# Fitting a nanobody around a helical glutamate

A glutamate on one of the target's helices sits at the centre of this binding site, where the starting nanobody's CDR2 loop surrounded it with hydrogen bonds. The target is a PF13711 domain protein from Selenomonas, possibly one domain of a longer chain. All structures and binding effects described here were computed, and none was measured.

Target sequence: MVKSLPTWGELFGYRLFFWSNENDEPVHIHVCKGVPTPNATKIWIPPTGNPIVAHNHSGIPTKDLNRLLKGIAANKESIVYSWYQHFGRL

Starting nanobody: QVQLQESGGGLVQAGGSLKLSCTASGLTSDIIVLGWFRQIARKKREFVASIGTLLGSTNYLDSVKGRFIISRDDAKNTLYLQMNSLKPEDTAVYYCAAARPGFGEGREEGYDYWGQGTQVTVSS

Co-folded model of the target and the binder:
């Protein structure tokens, strides 16, 4: 059964987290308000460049999504460190 | 015991350049961000620039972007700040800092270790 890992952190009232079964996917983080759901917004975190919205199926408003992208970019090293601790290097 | 020591500060005329160095010892593998902050008298420390140890990601204060360049030399455990086109408003005590994983890589509260500071004075 798929479970969320402990929350990486919160930005602007949103939880940032990983699912426990991320397999061999490139580094990314999910964003939700409240309890994590399967449609939680997904953000790719490439090794270089800005974070990229993979999908926004949970419908985060554009204003909040833009703030989240900036906040994720400003915390990119910490997020990637946490990914490596859970899933290993890309 | 993480120790950070800044050097390279001094007096320079406006339009000039300086290169700051920060030598580090005792860095643990969980140090993921190195940064520069500055403090103008009677104000909070202001974020200037940071560089990540995992991806090499850089962030800059908007007012220094394009003028300041952060870099590091892993072999020497040294962090640099190349400061070009200096202005009188760049006058401050500059601090080197290091952060373990956490929030606020661009905020003073996110850094765990600090140097003692080096004075940069830009005259008009």
């Amino acid at each position: 059964m798929v479970k969320s890992l402990p929350t990486w952190g919160e930005l602007f009232g949103y939880r940032l987290f990983f699912w426990s079964n991320e397999n061999d996917e490139p580094v990314h983080i999910h964003v939700c308000k409240g309890v994590p759901t399967p449609n939680a917004t997904k953000i790719w975190i490439p090794p270089t460049g800005n974070p990229i919205v993979a999908h926004n199926h949970s419908g985060i408003p554009t204003k909040d999504l833009n703030r989240l992208l900036k906040g994720i970019a400003a915390n990119k090293e910490s997020i990637v460190y946490s990914w490596y601790q859970h899933f290993g290097r890309l | 015991q993480v120790q950070l020591q800044e050097s390279g500060g001094g007096l320079v005329q406006a339009g000039g350049s300086l290169k700051l160095s920060c030598t580090a010892s005792g860095l643990t593998s969980d140090i993921i961000v190195l940064g520069w902050f500055r403090q103008i008298a009677r104000k909070k420390r202001e974020f200037v620039a940071s560089i990540g140890t995992l991806l090499g990601s850089t962030n800059y204060l908007d007012s220094v972007k394009g003028r300041f360049i952060i870099s590091r030399d892993d072999a020497k455990n040294t962090l640099y700040l190349q400061m070009n086109s200096l202005k009188p408003e760049d006058t401050a005590v500059y601090y080197c800092a290091a952060a373990r994983p956490g929030f606020g890589e661009g905020r003073e509260e996110g850094y765990d270790y600090w140097g003692q500071g080096t004075q940069v004075t830009v005259s008009s």

Residues are numbered sequentially along each chain, not by an antibody scheme. Each step made substitutions in the parent sequence, meaning the best nanobody so far, and was compared with it.

## Step 1: F103M

The nanobody's Phe103, in CDR3, rested against Trp8 and Gly9 on a target strand. With methionine there, predicted binding was about the same, and the parent stayed. Met103 kept Trp8 and traded Gly9 for Leu11, suggesting that this patch accepts more than one hydrophobic shape.

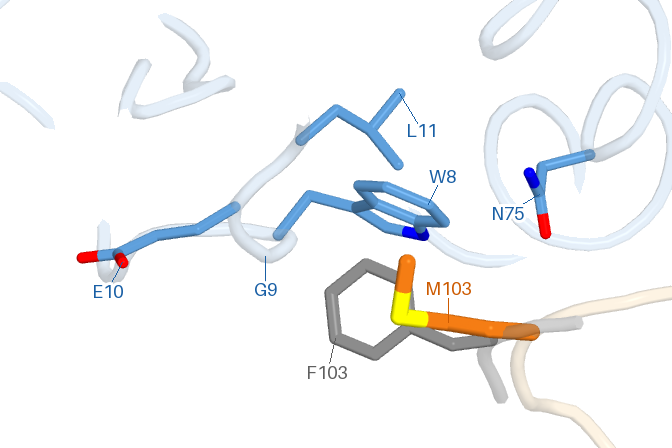
F103M is shown near the target's Trp8, Gly9 and Leu11, with the old side chain gray, the new one orange and target residues blue. Only one of the repeated predictions is pictured each time, with dashes for its possible hydrogen bonds; the description keeps to bonds found in a majority of the models.

## Step 2: L54H

Leu54, in CDR2, lay against the target's Tyr81 and hydrogen-bonded to the central Glu77 through its backbone. Histidine made predicted binding much weaker and was dropped. The variant had no reliable placement on the target, but a polar ring may be a poor substitute for leucine's hydrophobic contact.

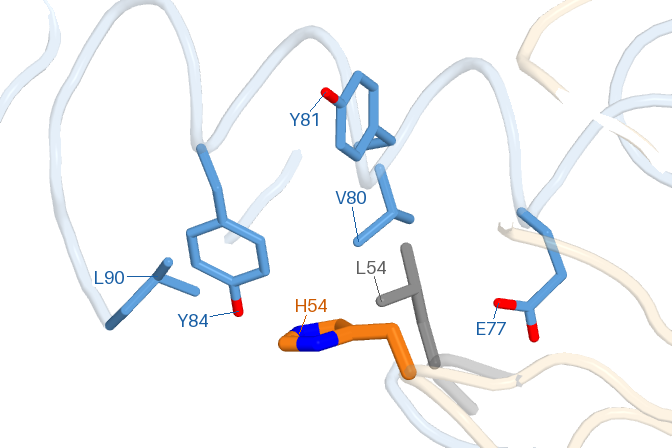
L54H is shown with the target's Glu77, Val80 and Tyr81.

## Step 3: N59S

Asn59, also in CDR2, only grazed the target's Ala74. Predicted binding was weaker with serine, so asparagine stayed. The variant could not be placed with confidence, and so faint an original contact does not explain the loss.

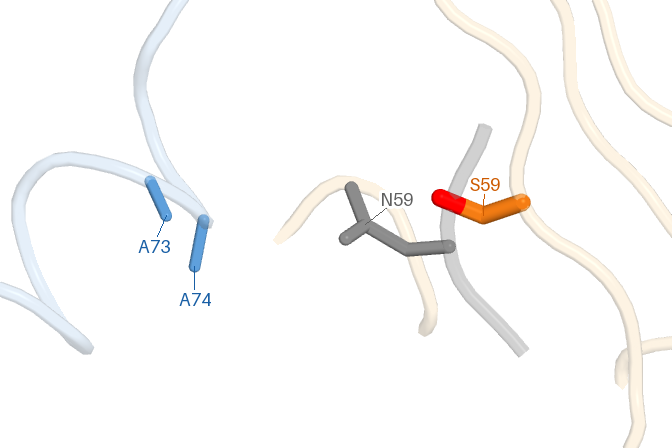
N59S is shown beside the target's Ala73 and Ala74.

## Step 4: L54A

This substitution cut Leu54, the neighbour of the target's Tyr81 and Glu77, down to a methyl group. Predicted binding weakened, though less than with histidine, and leucine was retained. The binding geometry was again uncertain. Together, the two variants suggest that this position needs both bulk and hydrophobicity.

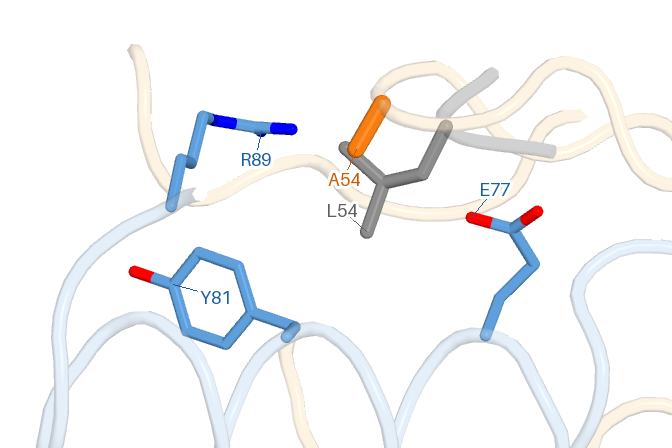
L54A is shown with the target's Glu77, Tyr81 and Arg89.

## Step 5: G52V and G102R

Gly52 in CDR2 brushed the target's Glu77, while the backbone of Gly102 in CDR3 hydrogen-bonded to its Ser78. Replacing them with valine and arginine gave much weaker predicted binding, and both were discarded. No dependable complex emerged. Either side chain could have crowded the helix or distorted its own loop.

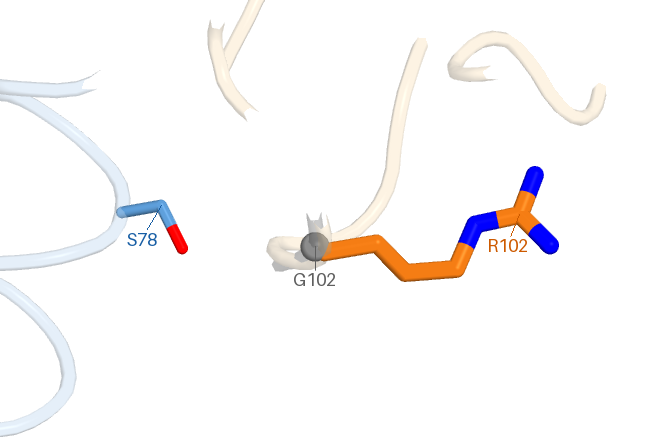
G102R is shown near the target's Ser78, with the variant laid onto the earlier design's pose.

## Step 6: V33I and L55I

Val33 in CDR1 touched the target's Glu77. Leu55 in CDR2 contacted Lys76, Glu77 and Val80 on the same helix, with a backbone hydrogen bond to Glu77. With isoleucine at both positions, predicted binding was much stronger, and this became the parent sequence.

Ile33 only skimmed Ser78, while Ile55 kept the backbone bond and the packing on Lys76 and Val80. Nearby, the nanobody's Thr53 gained a backbone bond to Glu77, and its Asn59 bonded to the backbone of Ala74. The pair may have seated CDR2 better, although neither substitution can be credited alone.

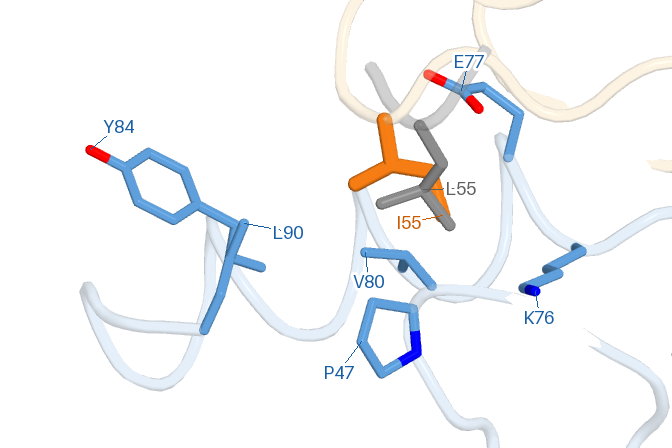
L55I is shown among the target's Lys76, Glu77 and Val80.

## Step 7: G106L

Gly106, in CDR3, had no lasting contact with the target. Leucine strengthened predicted binding and joined the parent sequence. Leu106 settled against the target's Ala74, while a few contacts elsewhere shifted. The likely benefit was covering a small nonpolar surface that glycine, having no side chain, could not reach.

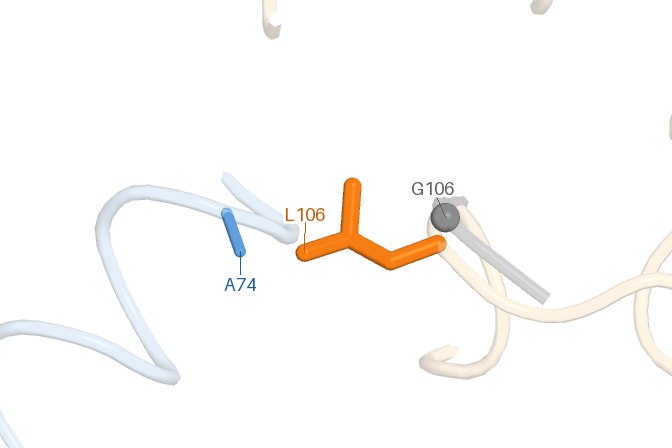
G106L is shown beside the target's Ala74.

## Step 8: I55R and P101Y

Ile55 leaned on the target's Lys76 and Val80, and Pro101 in CDR3 on its Ser78 and Tyr81. With arginine and tyrosine in their places, predicted binding was much weaker, and the pair was set aside. The complex could not be modelled reliably. A positive charge near Lys76 and the loss of proline's rigidity are both possible causes.

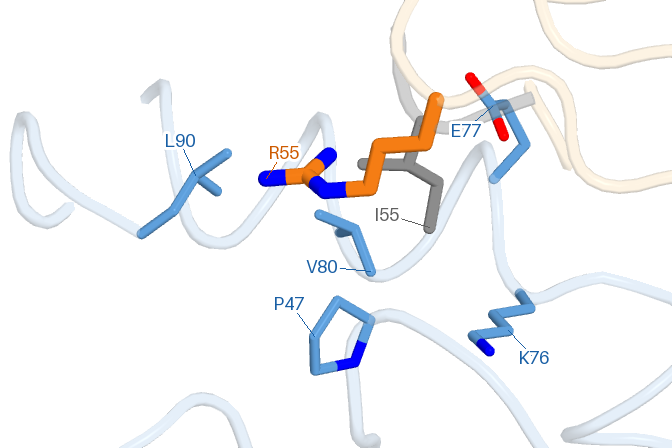
I55R is shown near the target's Lys76, Glu77 and Val80, with the variant laid onto the earlier design's pose.

## Step 9: T53N and I55T

Both Thr53 and Ile55 made backbone hydrogen bonds to the target's Glu77, and Ile55 also covered Lys76 and Val80. Asparagine and threonine left predicted binding much weaker, so the parent was unchanged.

Both backbone bonds survived, and Thr55 added a side-chain bond to Glu77. However, it lost Lys76, and the nanobody's Gly56 and Ser57 lost their bonds to Glu77. The new bond apparently could not make up for disturbing the loop.

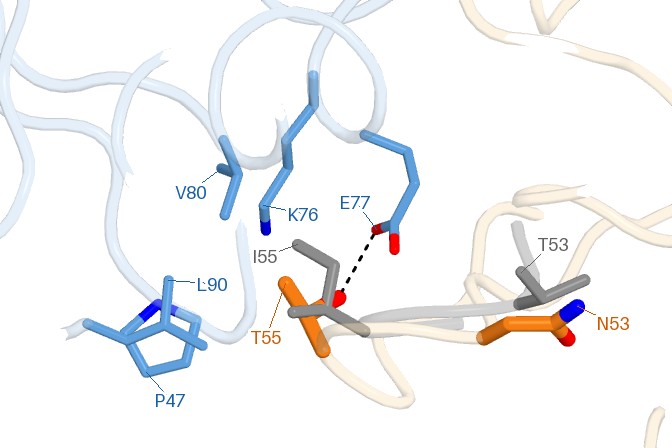
I55T and T53N are shown with the target's Lys76, Glu77 and Val80.

## Step 10: I55L and G102S

Here Ile55, against the target's Lys76 and Val80, returned to leucine, and Gly102, bonded to its Ser78, became serine. Predicted binding was essentially unchanged, and neither was adopted. Leu55 regained packing on Glu77, Ser102 kept the backbone bond, and Thr53 lost its bond to Glu77. Both substitutions seem tolerable here, unless their effects cancelled, which cautions against attributing step 6 to Ile55 alone.

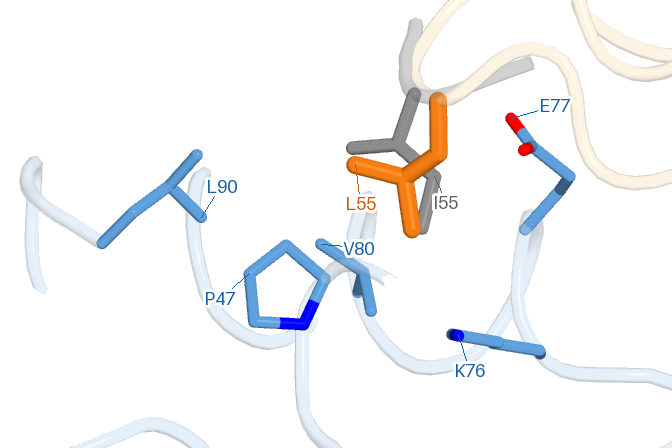
I55L is shown with the target's Lys76, Glu77 and Val80.

## Step 11: S57N and L106H

Ser57 in CDR2 held the target's Glu77 through both backbone and side chain, while Leu106 covered its Ala74. Much weaker predicted binding followed the change to asparagine and histidine, and neither was kept. Asn57 retained the backbone bond but not the side-chain one, and His106 hardly reached Ala74. Either loss could account for the decline.

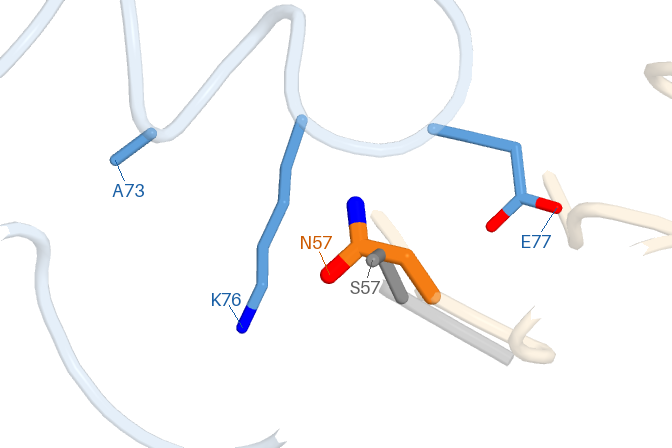
S57N is shown near the target's Ala73, Lys76 and Glu77.

## Step 12: S29D and F103L

Ser29 in CDR1 made no steady target contact, and Phe103 lay on the target's Trp8 and Gly9. Aspartate and leucine produced stronger predicted binding and were carried forward together.

Asp29 merely brushed Tyr81. Leu103 spread along the strand from Trp8 through Leu11, and also met Asn75 with packing and a backbone hydrogen bond. A branched aliphatic side chain may fit between strand and helix better than a flat ring, though Asp29 could also have contributed.

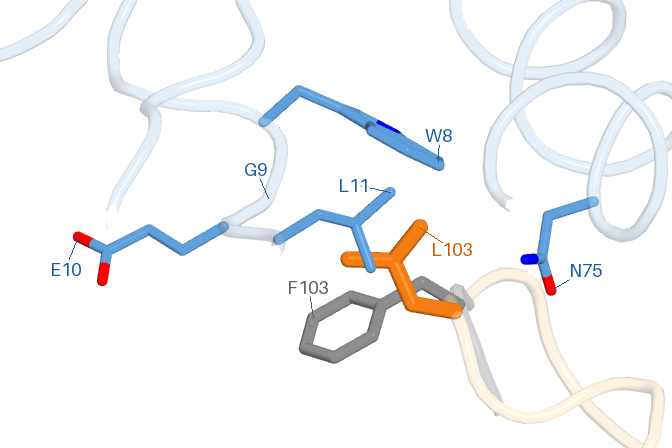
F103L is shown with the target's Trp8, Gly9, Glu10, Leu11 and Asn75.

## Step 13: D29N and P101R

Asp29 was at the fringe of the target's Tyr81, while Pro101 sat against Ser78 and Tyr81. With asparagine and arginine, predicted binding became much weaker, and the parent stood. Asn29 stayed peripheral, but Arg101 made no persistent contact, and Leu103 lost the target's Gly9 and Leu11. Proline may help hold CDR3 in shape, although it was never replaced alone.

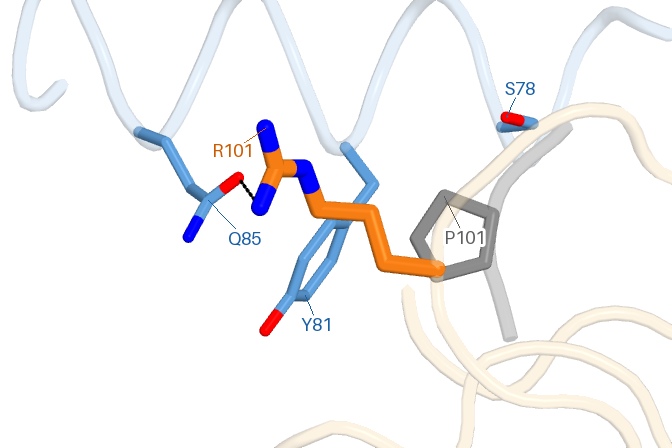
P101R is shown near the target's Ser78, Tyr81 and Gln85.

## Step 14: I55L and L103F

Two starting residues were restored, replacing Ile55, beside the target's Lys76 and Val80, and Leu103, along its strand and Asn75. Predicted binding was much weaker, so both reversions were rejected. Phe103 lacked leucine's contacts with Gly9 and Glu10, and Thr53 again lost its bond to Glu77. Since I55L appeared tolerable in step 10, position 103 is the likelier cause, but the two may have acted together.

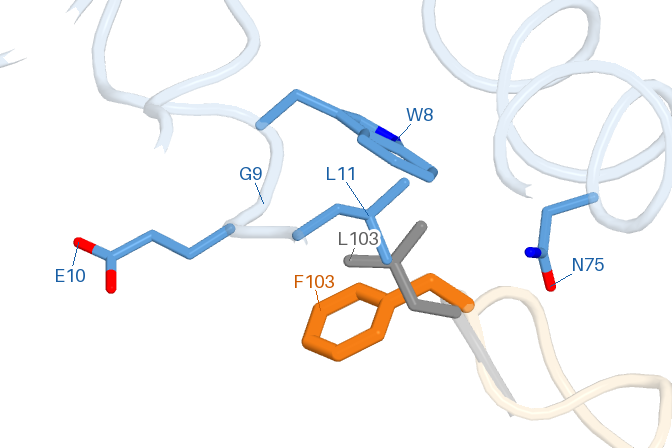
L103F is shown with the target's Trp8, Gly9, Glu10, Leu11 and Asn75.

## Step 15: I55N and L106W

Ile55, on the target's Lys76 and Val80, became asparagine, and Leu106, on its Ala74, became tryptophan. The result was much weaker predicted binding, and the parent was retained. No trustworthy binding geometry was found. Asparagine may be too polar for the surface around Val80, or tryptophan too bulky beside Ala74.

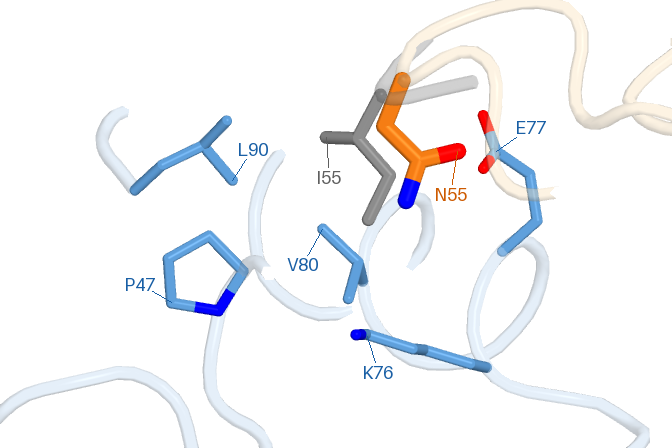
I55N is shown near the target's Lys76, Glu77 and Val80, with the variant laid onto the earlier design's pose.

## Step 16: S57W

Ser57, whose backbone and hydroxyl both bonded to the target's Glu77, was replaced by tryptophan. Predicted binding was much weaker, and serine stayed. The variant's position on the target was uncertain. As with asparagine in step 11, the hydroxyl was gone, and the large ring may also have crowded the loop.

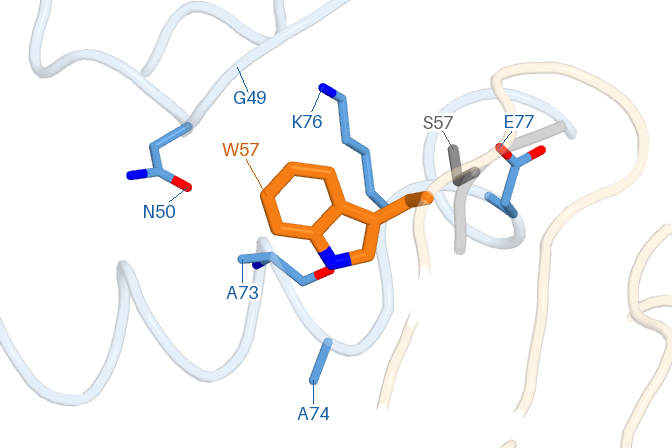
S57W is shown near the target's Ala74, Lys76 and Glu77.

## The resulting nanobody

The best design came from step 12 and carried S29D, V33I, L55I, F103L and G106L. Its predicted binding was much stronger than that of the starting nanobody, and its interface was modelled with confidence.

Final sequence: QVQLQESGGGLVQAGGSLKLSCTASGLTDDIIILGWFRQIARKKREFVASIGTLIGSTNYLDSVKGRFIISRDDAKNTLYLQMNSLKPEDTAVYYCAAARPGLGELREEGYDYWGQGTQVTVSS

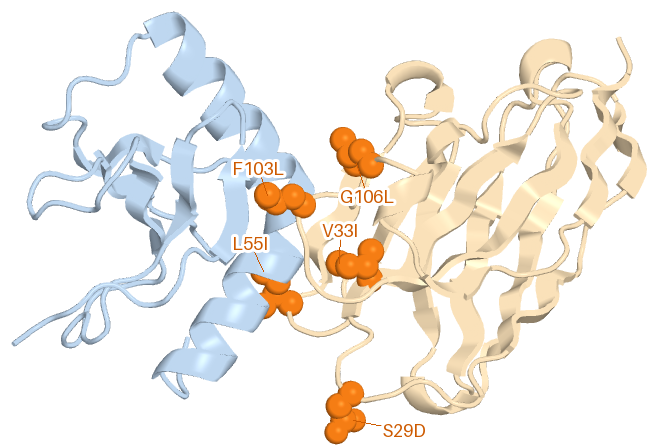
The whole final complex is shown with the target pale blue, the nanobody pale orange and the side chains that differ from the start as orange spheres.

## What this target wants from a binder

The predictions favor a CDR2 that wraps the target's Glu77 in backbone hydrogen bonds from positions 53 to 57, with a small hydroxyl side chain at 57. They also favor Leu54 against the target's Val80 and Tyr81, a branched hydrophobe at 55 against Lys76 and Val80, and Asn59 bonding to Ala74. In CDR1, Ile32 and Ile33 pack against the same helix.

In CDR3, the favored arrangement has Pro101 against the target's Ser78 and Tyr81, a small residue at 102, Leu103 between the Trp8 strand and Asn75, and Leu106 over Ala74.

The predictions argue against histidine or alanine at 54, serine at 59 and tryptophan at 57. With less certainty, because these substitutions came in pairs, they also disfavor polar or charged residues at 55, replacing Pro101, larger side chains at 52, arginine at 102 and aromatic rings at 106.